# Substitutions in an antibody Fv against a bacterial ferredoxin-like subunit

The target is the delta subunit of a bacterial 2-oxoglutarate/2-oxoacid ferredoxin oxidoreductase, a ferredoxin-like 4Fe-4S binding protein.

Target sequence: MGKPKLKQHHINRDWCKGCGICVEFCPKNVLELDSRDKVTAVRPQDCICCKLCELRCPDLAIEIEIEE

Starting Fv: VH: EVQLLESGGGLVQPGGSLRLSCAASGFTYDIASISWVRQAPGKGLEWVSSIQLITGITYYADSVKGRFTISRDNSKNTLYLQMNSLRAEDTAVYYCARTLVNYGVRTQAFDVWGQGTTVTVSS VL: QAVLTQPASLSASPGASASLTCTLRSGFNVDDNYIYWYQQKPGSPPQYLLRYLEDSKKQQGSGVPSRFSGSKDASANAGILLISGLQSEDEADYYCMIRQISVRVFGGGTKLTVL

Co-folded model of the target and the binder:
């Protein structure tokens, strides 16, 4: 069986308060904060679908969608 | 209390190398990033490099890419800036500075600074 | 061309107000950027003052007096640090900063003299 493959990150920019927790815990450096402190997937191809960003976001602003 | 203390500055010839240290205390380094910011004599501030303490991911300004390396020694709670191929333009006071990542603070500022260490690149 | 431009110097009297500007280069929009401000006194490292995106999204640094505040002039594409009730100890260099993803860019700094 293959490893999970990312389809995309779903980011609600209105909910994101820019704490940076998801950025600091991403083991593959997929996420960064933009100039308004909103999380952005800058290297989505490197995502390993660990869900740490989704699970750790206190604002429920980021989720991942995994391909079947 | 969070404290940062730089060391390792000195006089070096162009083309030479020098390693700076930043001793960090008073915080968990799992939720912070540390940066090097320099200031040439009589000039302004210039960001040089950053490291995320949880992941070890590093970033560099274009002016130093390929010449400088930021790293961390987990056993000594110390960060380093290895500077190679030094140029006169690298002459500056080098500060280490912290960015705290925290649910309550939500700041991306350099909120703690060390006192700086002076690097002089001169023939 | 520099990303952030600050006037090299500014003078103001004790008790008055000073407005320090930080102008973004064409291609950057002040409305899209938190503007960070730092104070540096001679012989000392910089200290964080505050950041400002808009009135509902701003933060004062720890221990920074409320007479320091941020604002913006969108028509000039500039961030503004306002210092009211100037005191002699406010004489310092002031730097603005923005973040572009992982990169941090400082202005050239303004030397504030309190006469």
């Amino acid at each position: 069986m293959g490893k999970p493959k990312l389809k995309q990150h779903h980011i609600n920019r209105d909910w994101c308060k820019g704490c940076g927790i998801c950025v600091e815990f991403c083991p593959k450096n997929v996420l960064e904060l933009d100039s308004r402190d909103k999380v952005t997937a800058v290297r989505p191809q490197d995502c390993i679908c660990c869900k740490l960003c989704e699970l750790r976001c206190p604002d429920l602003a980021i989720e991942i969608e995994i391909e079947e | 209390e969070v404290q940062l203390l730089e060391s390792g500055g000195g006089l070096v010839q162009p083309g030479g190398s020098l390693r700076l240290s930043c001793a960090a205390s008073g915080f968990t380094y799992d939720i912070a990033s540390i940066s090097w910011v320099r200031q040439a004599p009589g000039k302004g501030l210039e960001w040089v490099s950053s490291i995320q303490l949880i992941t070890g991911i590093t970033y560099y300004a274009d002016s130093v890419k390929g010449r400088f390396t930021i790293s961390r020694d987990n056993s000594k709670n110390t960060l380093y800036l290895q500077m190679n191929s030094l140029r006169a333009e690298d002459t500056a006071v080098y500060y280490c500075a912290r960015t705290l990542v925290n649910y309550g603070v939500r700041t991306q500022a350099f909120d703690v600074w060390g006192q700086g260490t002076t690097v002089t690149v001169s023939s | 061309q520099a990303v952030l431009t600050q006037p090299a110097s500014l003078s103001a009297s004790p008790g008055a107000s000073a407005s320090l500007t930080c102008t973004l280069r064409s291609g950057f929009n002040v409305d899209d950027n938190y503007i960070y401000w730092y104070q540096q006194k001679p012989g000392s490292p910089p200290q964080y003052l505050l950041r400002y995106l808009e009135d509902s999204k701003k933060q004062q640094g720890s221990g920074v007096p409320s007479r320091f505040s941020g604002s913006k002039d969108a028509s000039a594409n500039a961030g503004i640090l306002l210092i009211s009730g100037l005191q002699s100890e406010d004489e310092a260099d002031y730097y603005c900063m923005i973040r572009q993803i992982s990169v941090r860019v400082f202005g050239g700094g303004t030397k504030l003299t309190v006469l």

The site includes a helix bearing E24 and F25, a charged stretch of strand and loop from E32 to K38, and a loop containing P58 and D59. Antibody residues are labelled heavy or light, and unlabelled residues belong to the target. Numbering is sequential along each chain.

Each variant is compared with the template, the best design so far. All structures and outcomes come from computation, not experiment.

## 1. Heavy Y103G

Heavy Y103G in CDR-H3 is predicted to weaken binding. The tyrosine rests against target P58, whereas the glycine variant cannot be placed reliably. Removing the ring probably costs a nonpolar contact and may loosen the loop. The starting design remains the template.

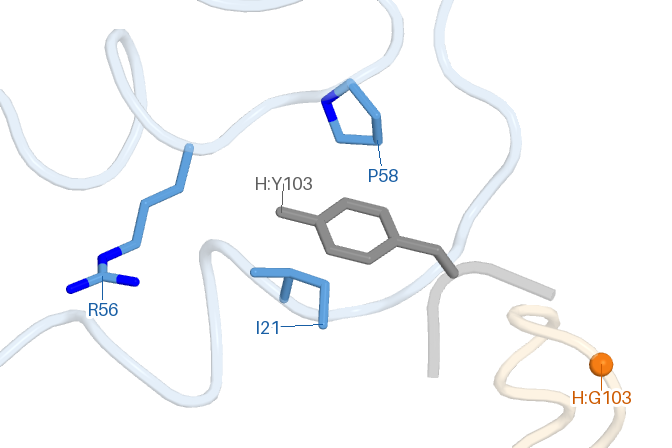
Heavy Y103G, laid onto the template's pose near target I21, R56 and P58, with the old side chain gray, the new residue orange and the target blue. The close-ups each come from a single predicted structure, whose polar contacts are dashed; the text follows the consensus of the predictions, so the two can differ.

## 2. Light Y34E

If you make light Y34E in CDR-L1, predicted binding drops sharply. The tyrosine lies against target R36 and D37 and shares a backbone hydrogen bond with S35. No dependable pose emerges with glutamate, which plausibly suffers both from losing the ring and from bringing negative charge near D37.

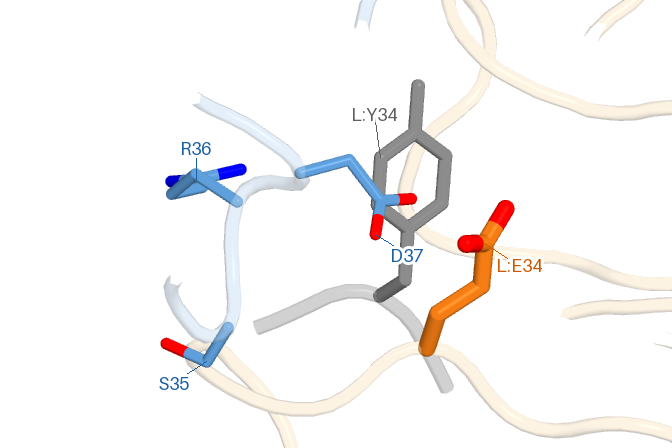
Light Y34E with target S35, R36 and D37.

## 3. Heavy Y59W and N102S

The variant with heavy Y59W and N102S is expected to bind worse. Heavy Y59 in CDR-H2 hydrogen-bonds to target N29, while heavy N102 in CDR-H3 only grazes C19 and I21. Losing the tyrosine hydroxyl may matter, but the new pose is uncertain and the two effects cannot be separated.

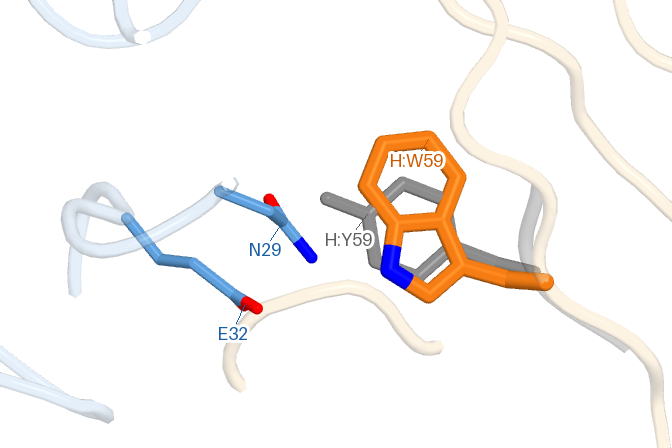
Heavy Y59W with target N29 and E32.

## 4. Light I101H

If light I101H is tested, it is predicted to come out far ahead of the template. Like isoleucine, histidine at this CDR-L3 position sits against target E32 and D34, but it adds a hydrogen bond to E32. A polar ring may suit this acidic patch. Nearby, light R99 gains contact with L33, and light S102 loses its backbone hydrogen bond to E32. This variant becomes the template.

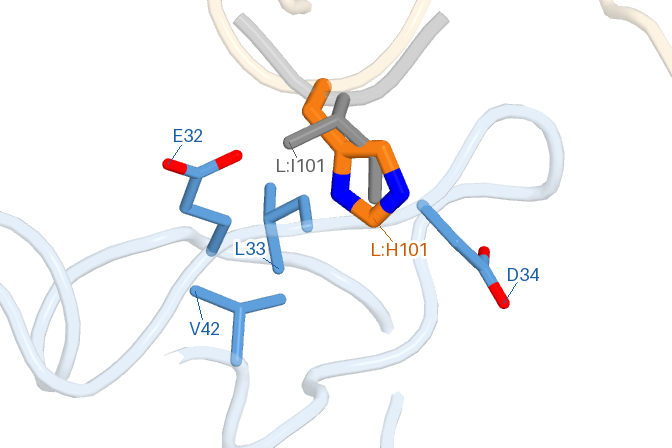
Light I101H with target E32, L33, D34 and V42.

## 5. Heavy I31L, light R51K and light R99T

Under heavy I31L, light R51K and light R99T, modelled binding is much worse. In the template, heavy I31 touches target E24 and F25, and both arginines form salt bridges with D37. Light R99 also hydrogen-bonds to the backbone of L33 and D34. The variant has no reliable pose; disruption around D37 is a likely cause, though no substitution is isolated.

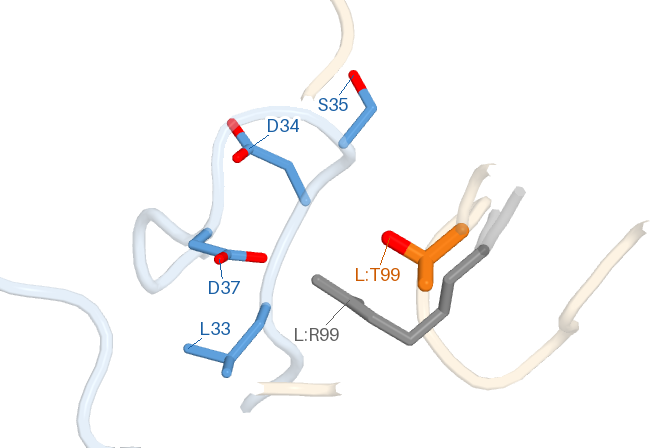
Light R99T with target L33, D34, S35 and D37.

## 6. Heavy Q52R and light H101L

Heavy Q52R with light H101L strengthens predicted binding. In CDR-H2, arginine trades glutamine's hydrogen bond to the target V23 backbone for a salt bridge with E24. Leucine gives up histidine's hydrogen bond and lies against E32 and V42. Heavy S33 gains a hydrogen bond to E24, and light S102 recovers its bond to E32. Charge pairing and nonpolar contact may both help, and both substitutions are carried forward.

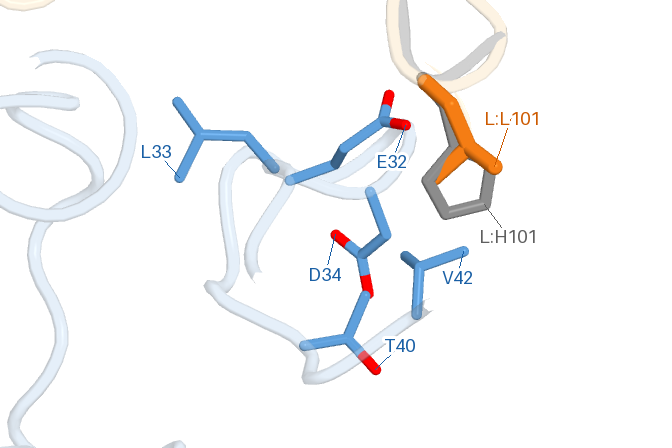
Light H101L with target E32, L33, D34, T40 and V42.

## 7. Heavy I57F and light L53W

If you make heavy I57F and light L53W, computed binding stays about level. Phenylalanine extends the contact with target N29 to P27 and K28, while tryptophan meets R36 as leucine does. Hydrogen bonds from heavy S33, light D31 and light Y34 are lost, perhaps cancelling the benefit of broader contact. The template is unchanged.

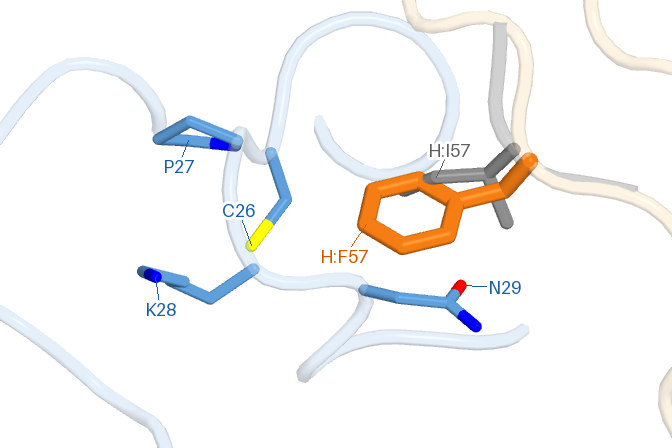
Heavy I57F with target C26, P27, K28 and N29.

## 8. Heavy S33R, R52Q and N102G

The variant with heavy S33R, R52Q and N102G is predicted to bind better. The salt bridge to target E24 moves to heavy position 33 in CDR-H1, replacing serine's hydrogen bond, and the restored heavy Q52 still touches E24. Heavy G102, like the asparagine, makes little contact, and heavy R106 leaves C19. Arginine may reach E24 more comfortably from its new position, but the gain belongs to the set, which becomes the template.

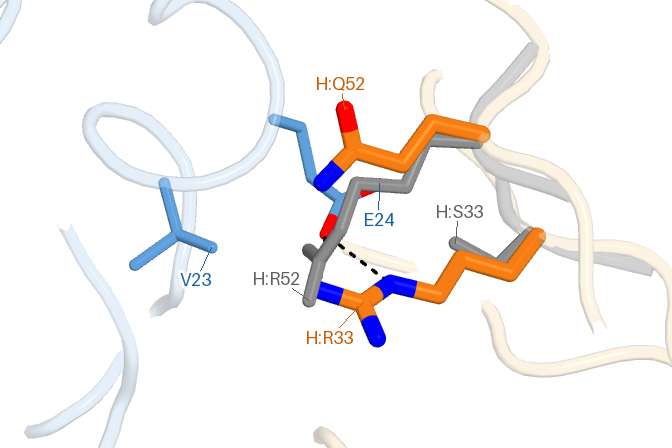
Heavy R52Q and S33R with target V23 and E24.

## 9. Heavy R33Y and light L53D

Tested together, heavy R33Y and light L53D are expected to fall far behind the template. Tyrosine only brushes target V23 and E24, so the salt bridge there disappears. Aspartate in CDR-L2 turns leucine's contact with R36 into a new salt bridge. That apparently cannot offset the losses, which extend to contacts with F25, N29 and D59.

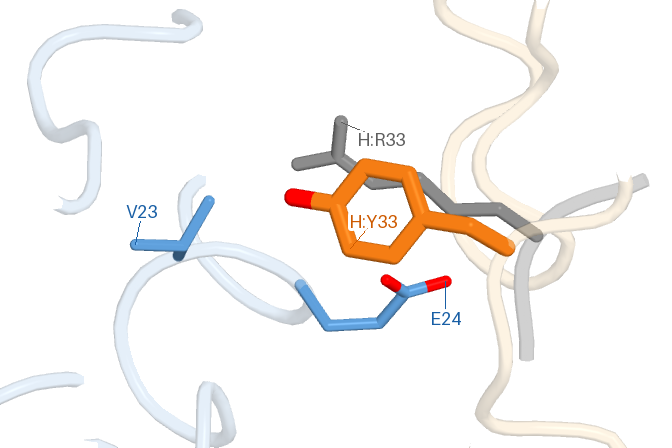
Heavy R33Y with target V23 and E24.

## 10. Heavy R33Y, light L53I and light S102R

Under heavy R33Y, light L53I and light S102R, predicted binding is far worse. Here tyrosine hydrogen-bonds to target E24, and isoleucine keeps the contact with R36. Arginine replaces serine's backbone bond to E32 with a salt bridge and hydrogen-bonds to N29 and the L31 backbone, while light D32 loses its salt bridge with R36. Both heavy R33Y variants give up the charge pair at E24, suggesting that it matters, though neither isolates it.

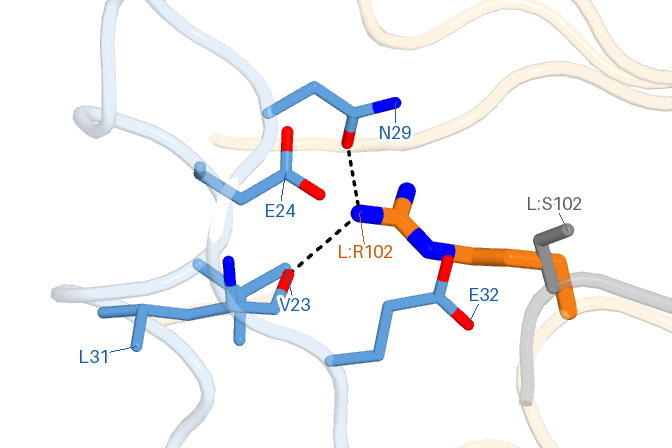
Light S102R with target V23, E24, N29, L31 and E32.

## 11. Heavy Q52R and light Y34W

Heavy Q52R with light Y34W weakens modelled binding. With heavy R33 present, the added arginine touches target E24 without a salt bridge and hydrogen-bonds to N29 and the V23 backbone. Tryptophan keeps tyrosine's contacts and adds a bond to the R36 backbone. Heavy Y59 no longer rests against N29, but the contacts do not clearly explain the decline.

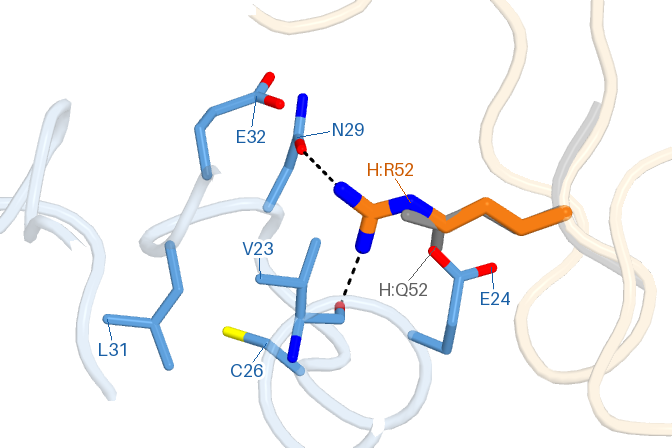
Heavy Q52R with target V23, E24, C26, N29, L31 and E32.

## 12. Heavy Q52R and T107H

If you make heavy Q52R and T107H, predicted binding roughly stays put. Arginine again bonds to target V23 and N29 as heavy Y59 loses its packing against N29. Heavy position 107 makes no lasting target contact with either side chain. A second arginine near E24 seems to add little, and the comparison hints that tryptophan is the liability in variant 11. The template stays.

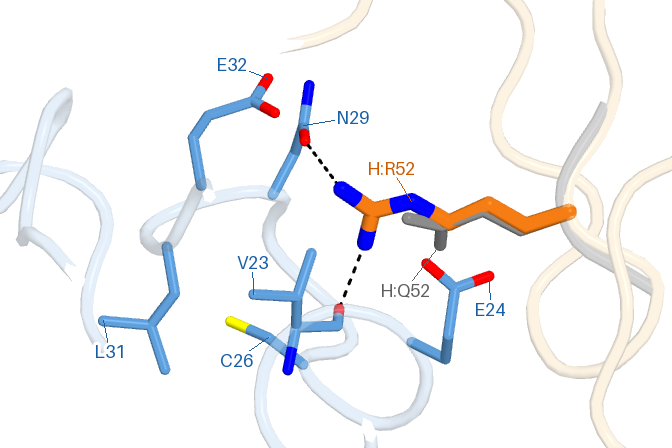
Heavy Q52R among target V23, E24, C26, N29, L31 and E32.

## 13. Heavy Q52H and light R99G

The variant with heavy Q52H and light R99G is computed to bind much worse. Heavy Q52 touches target E24, while light R99 in CDR-L3 holds D37 and the backbone of L33 and D34. Glycine has no side chain to do this, and the variant cannot be placed with confidence. Together with variant 5, this suggests that light R99 is an anchor.

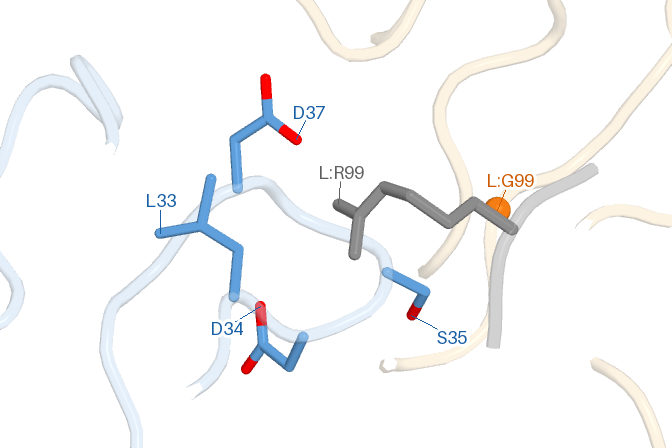
Light R99G with target L33, D34, S35 and D37.

## 14. Heavy I54H and light D32Y

If heavy I54H and light D32Y are tested, the prediction puts them far behind the template. Histidine keeps isoleucine's contact with target F25, though it is a more polar partner for that ring. Tyrosine retains the backbone bond to S35 but cannot form aspartate's salt bridge with R36. Light D31 and light E54 also lose their bonds to R36, so a disrupted polar network may contribute.

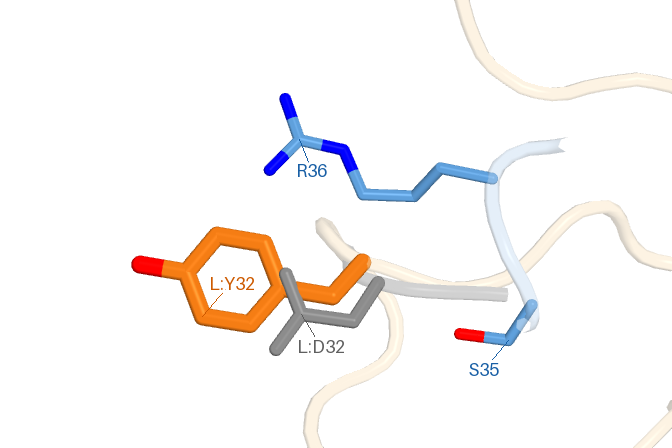
Light D32Y with target S35 and R36.

## 15. Heavy G102L, heavy Y103N and light S102G

Under heavy G102L, heavy Y103N and light S102G, expected binding is far worse. Leucine, like glycine, only skims target I21. Asparagine loses tyrosine's contact with P58 and its hydrogen bond to D59, and light G102 lacks the backbone bond to E32. The effects are mixed together, but variant 1 supports a role for the missing tyrosine.

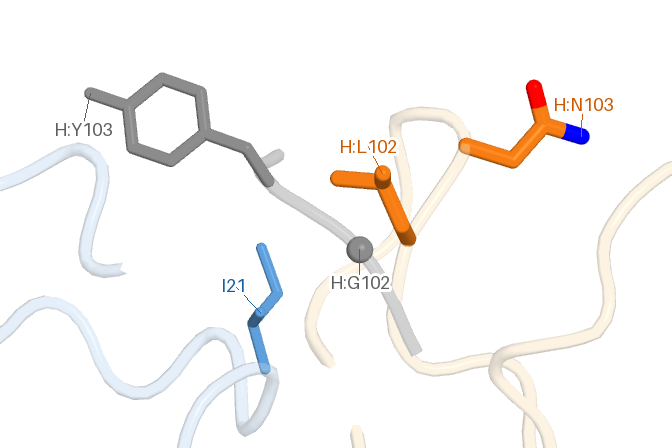
Heavy Y103N and G102L near target I21, with the template laid onto the new pose.

## 16. Heavy I31V and A32R

Heavy I31V and A32R in CDR-H1 weaken predicted binding. Valine preserves the contacts with target E24 and F25, and arginine engages E24 as little as alanine does. At D59, a salt bridge from heavy R106 replaces the hydrogen bond from heavy Y103. These changes offer no clear reason for the loss.

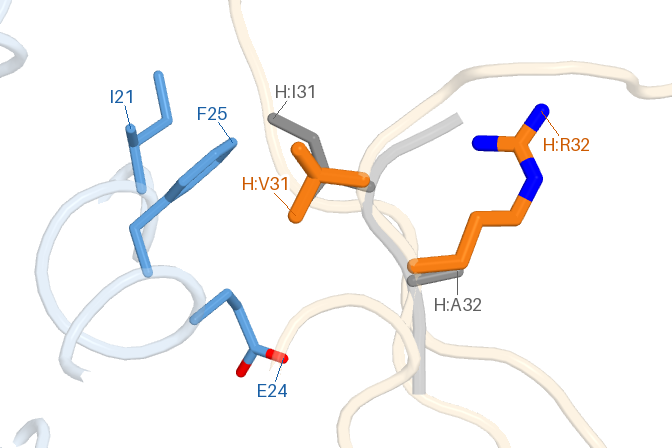
Heavy I31V and A32R with target I21, E24 and F25.

## 17. Heavy V101A

If you make heavy V101A in CDR-H3, modelled binding hardly moves. Alanine keeps the contact with target G20 but no longer reaches I21 or E24. Heavy G102 gains a backbone hydrogen bond with C19, while heavy Y103 loses its bond to D59. Valine's extra bulk appears dispensable, but the substitution is not carried forward.

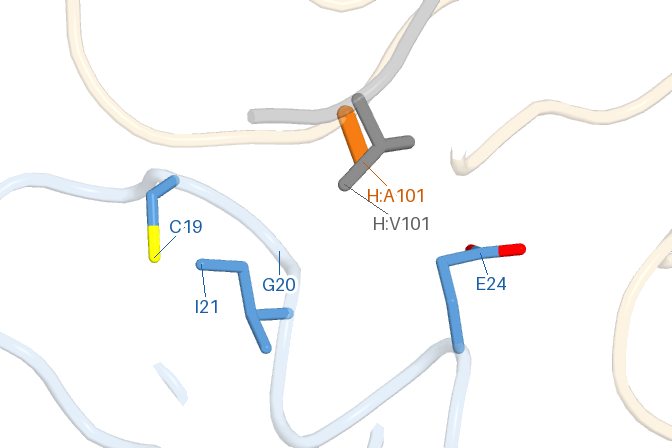
Heavy V101A with target C19, G20, I21 and E24.

## What this target wants from a binder

The best design is variant 8, which is predicted to bind far better than the start. It differs by heavy S33R, heavy N102G and light I101L.

Final Fv: VH: EVQLLESGGGLVQPGGSLRLSCAASGFTYDIARISWVRQAPGKGLEWVSSIQLITGITYYADSVKGRFTISRDNSKNTLYLQMNSLRAEDTAVYYCARTLVGYGVRTQAFDVWGQGTTVTVSS VL: QAVLTQPASLSASPGASASLTCTLRSGFNVDDNYIYWYQQKPGSPPQYLLRYLEDSKKQQGSGVPSRFSGSKDASANAGILLISGLQSEDEADYYCMIRQLSVRVFGGGTKLTVL

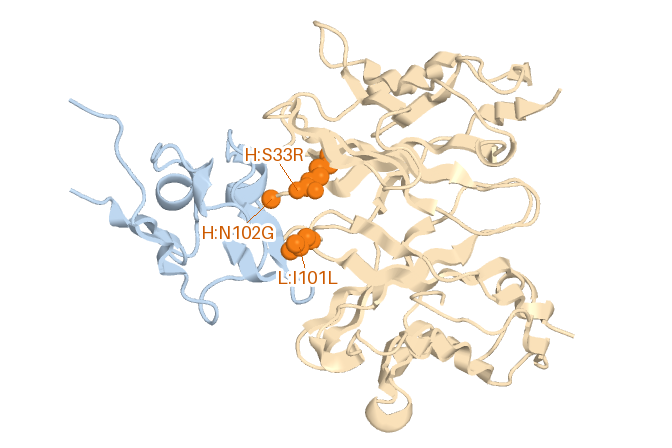
The final complex, with the target pale blue, the antibody pale orange and side chains that differ from the start as orange spheres.

On the helix, the predictions favor an arginine paired with target E24, at heavy position 33 in the best design, and nonpolar contact with F25 from heavy I31 and heavy I54. They also favor keeping heavy Y59 at N29 and heavy Y103 against P58.

Along the charged stretch, they favor light R51 and light R99 at D37, acidic light D32 and light E54 at R36, and the ring of light Y34 across both target residues. At light position 101, beside E32, histidine is predicted to improve greatly on isoleucine, while leucine is supported only in combination.

The predictions argue against stripping the rings from light Y34 or heavy Y103, and against trading established salt bridges for neutral side chains. Heavy position 101 tolerates a smaller residue, and extra bulk or extra contacts do not reliably improve predicted binding.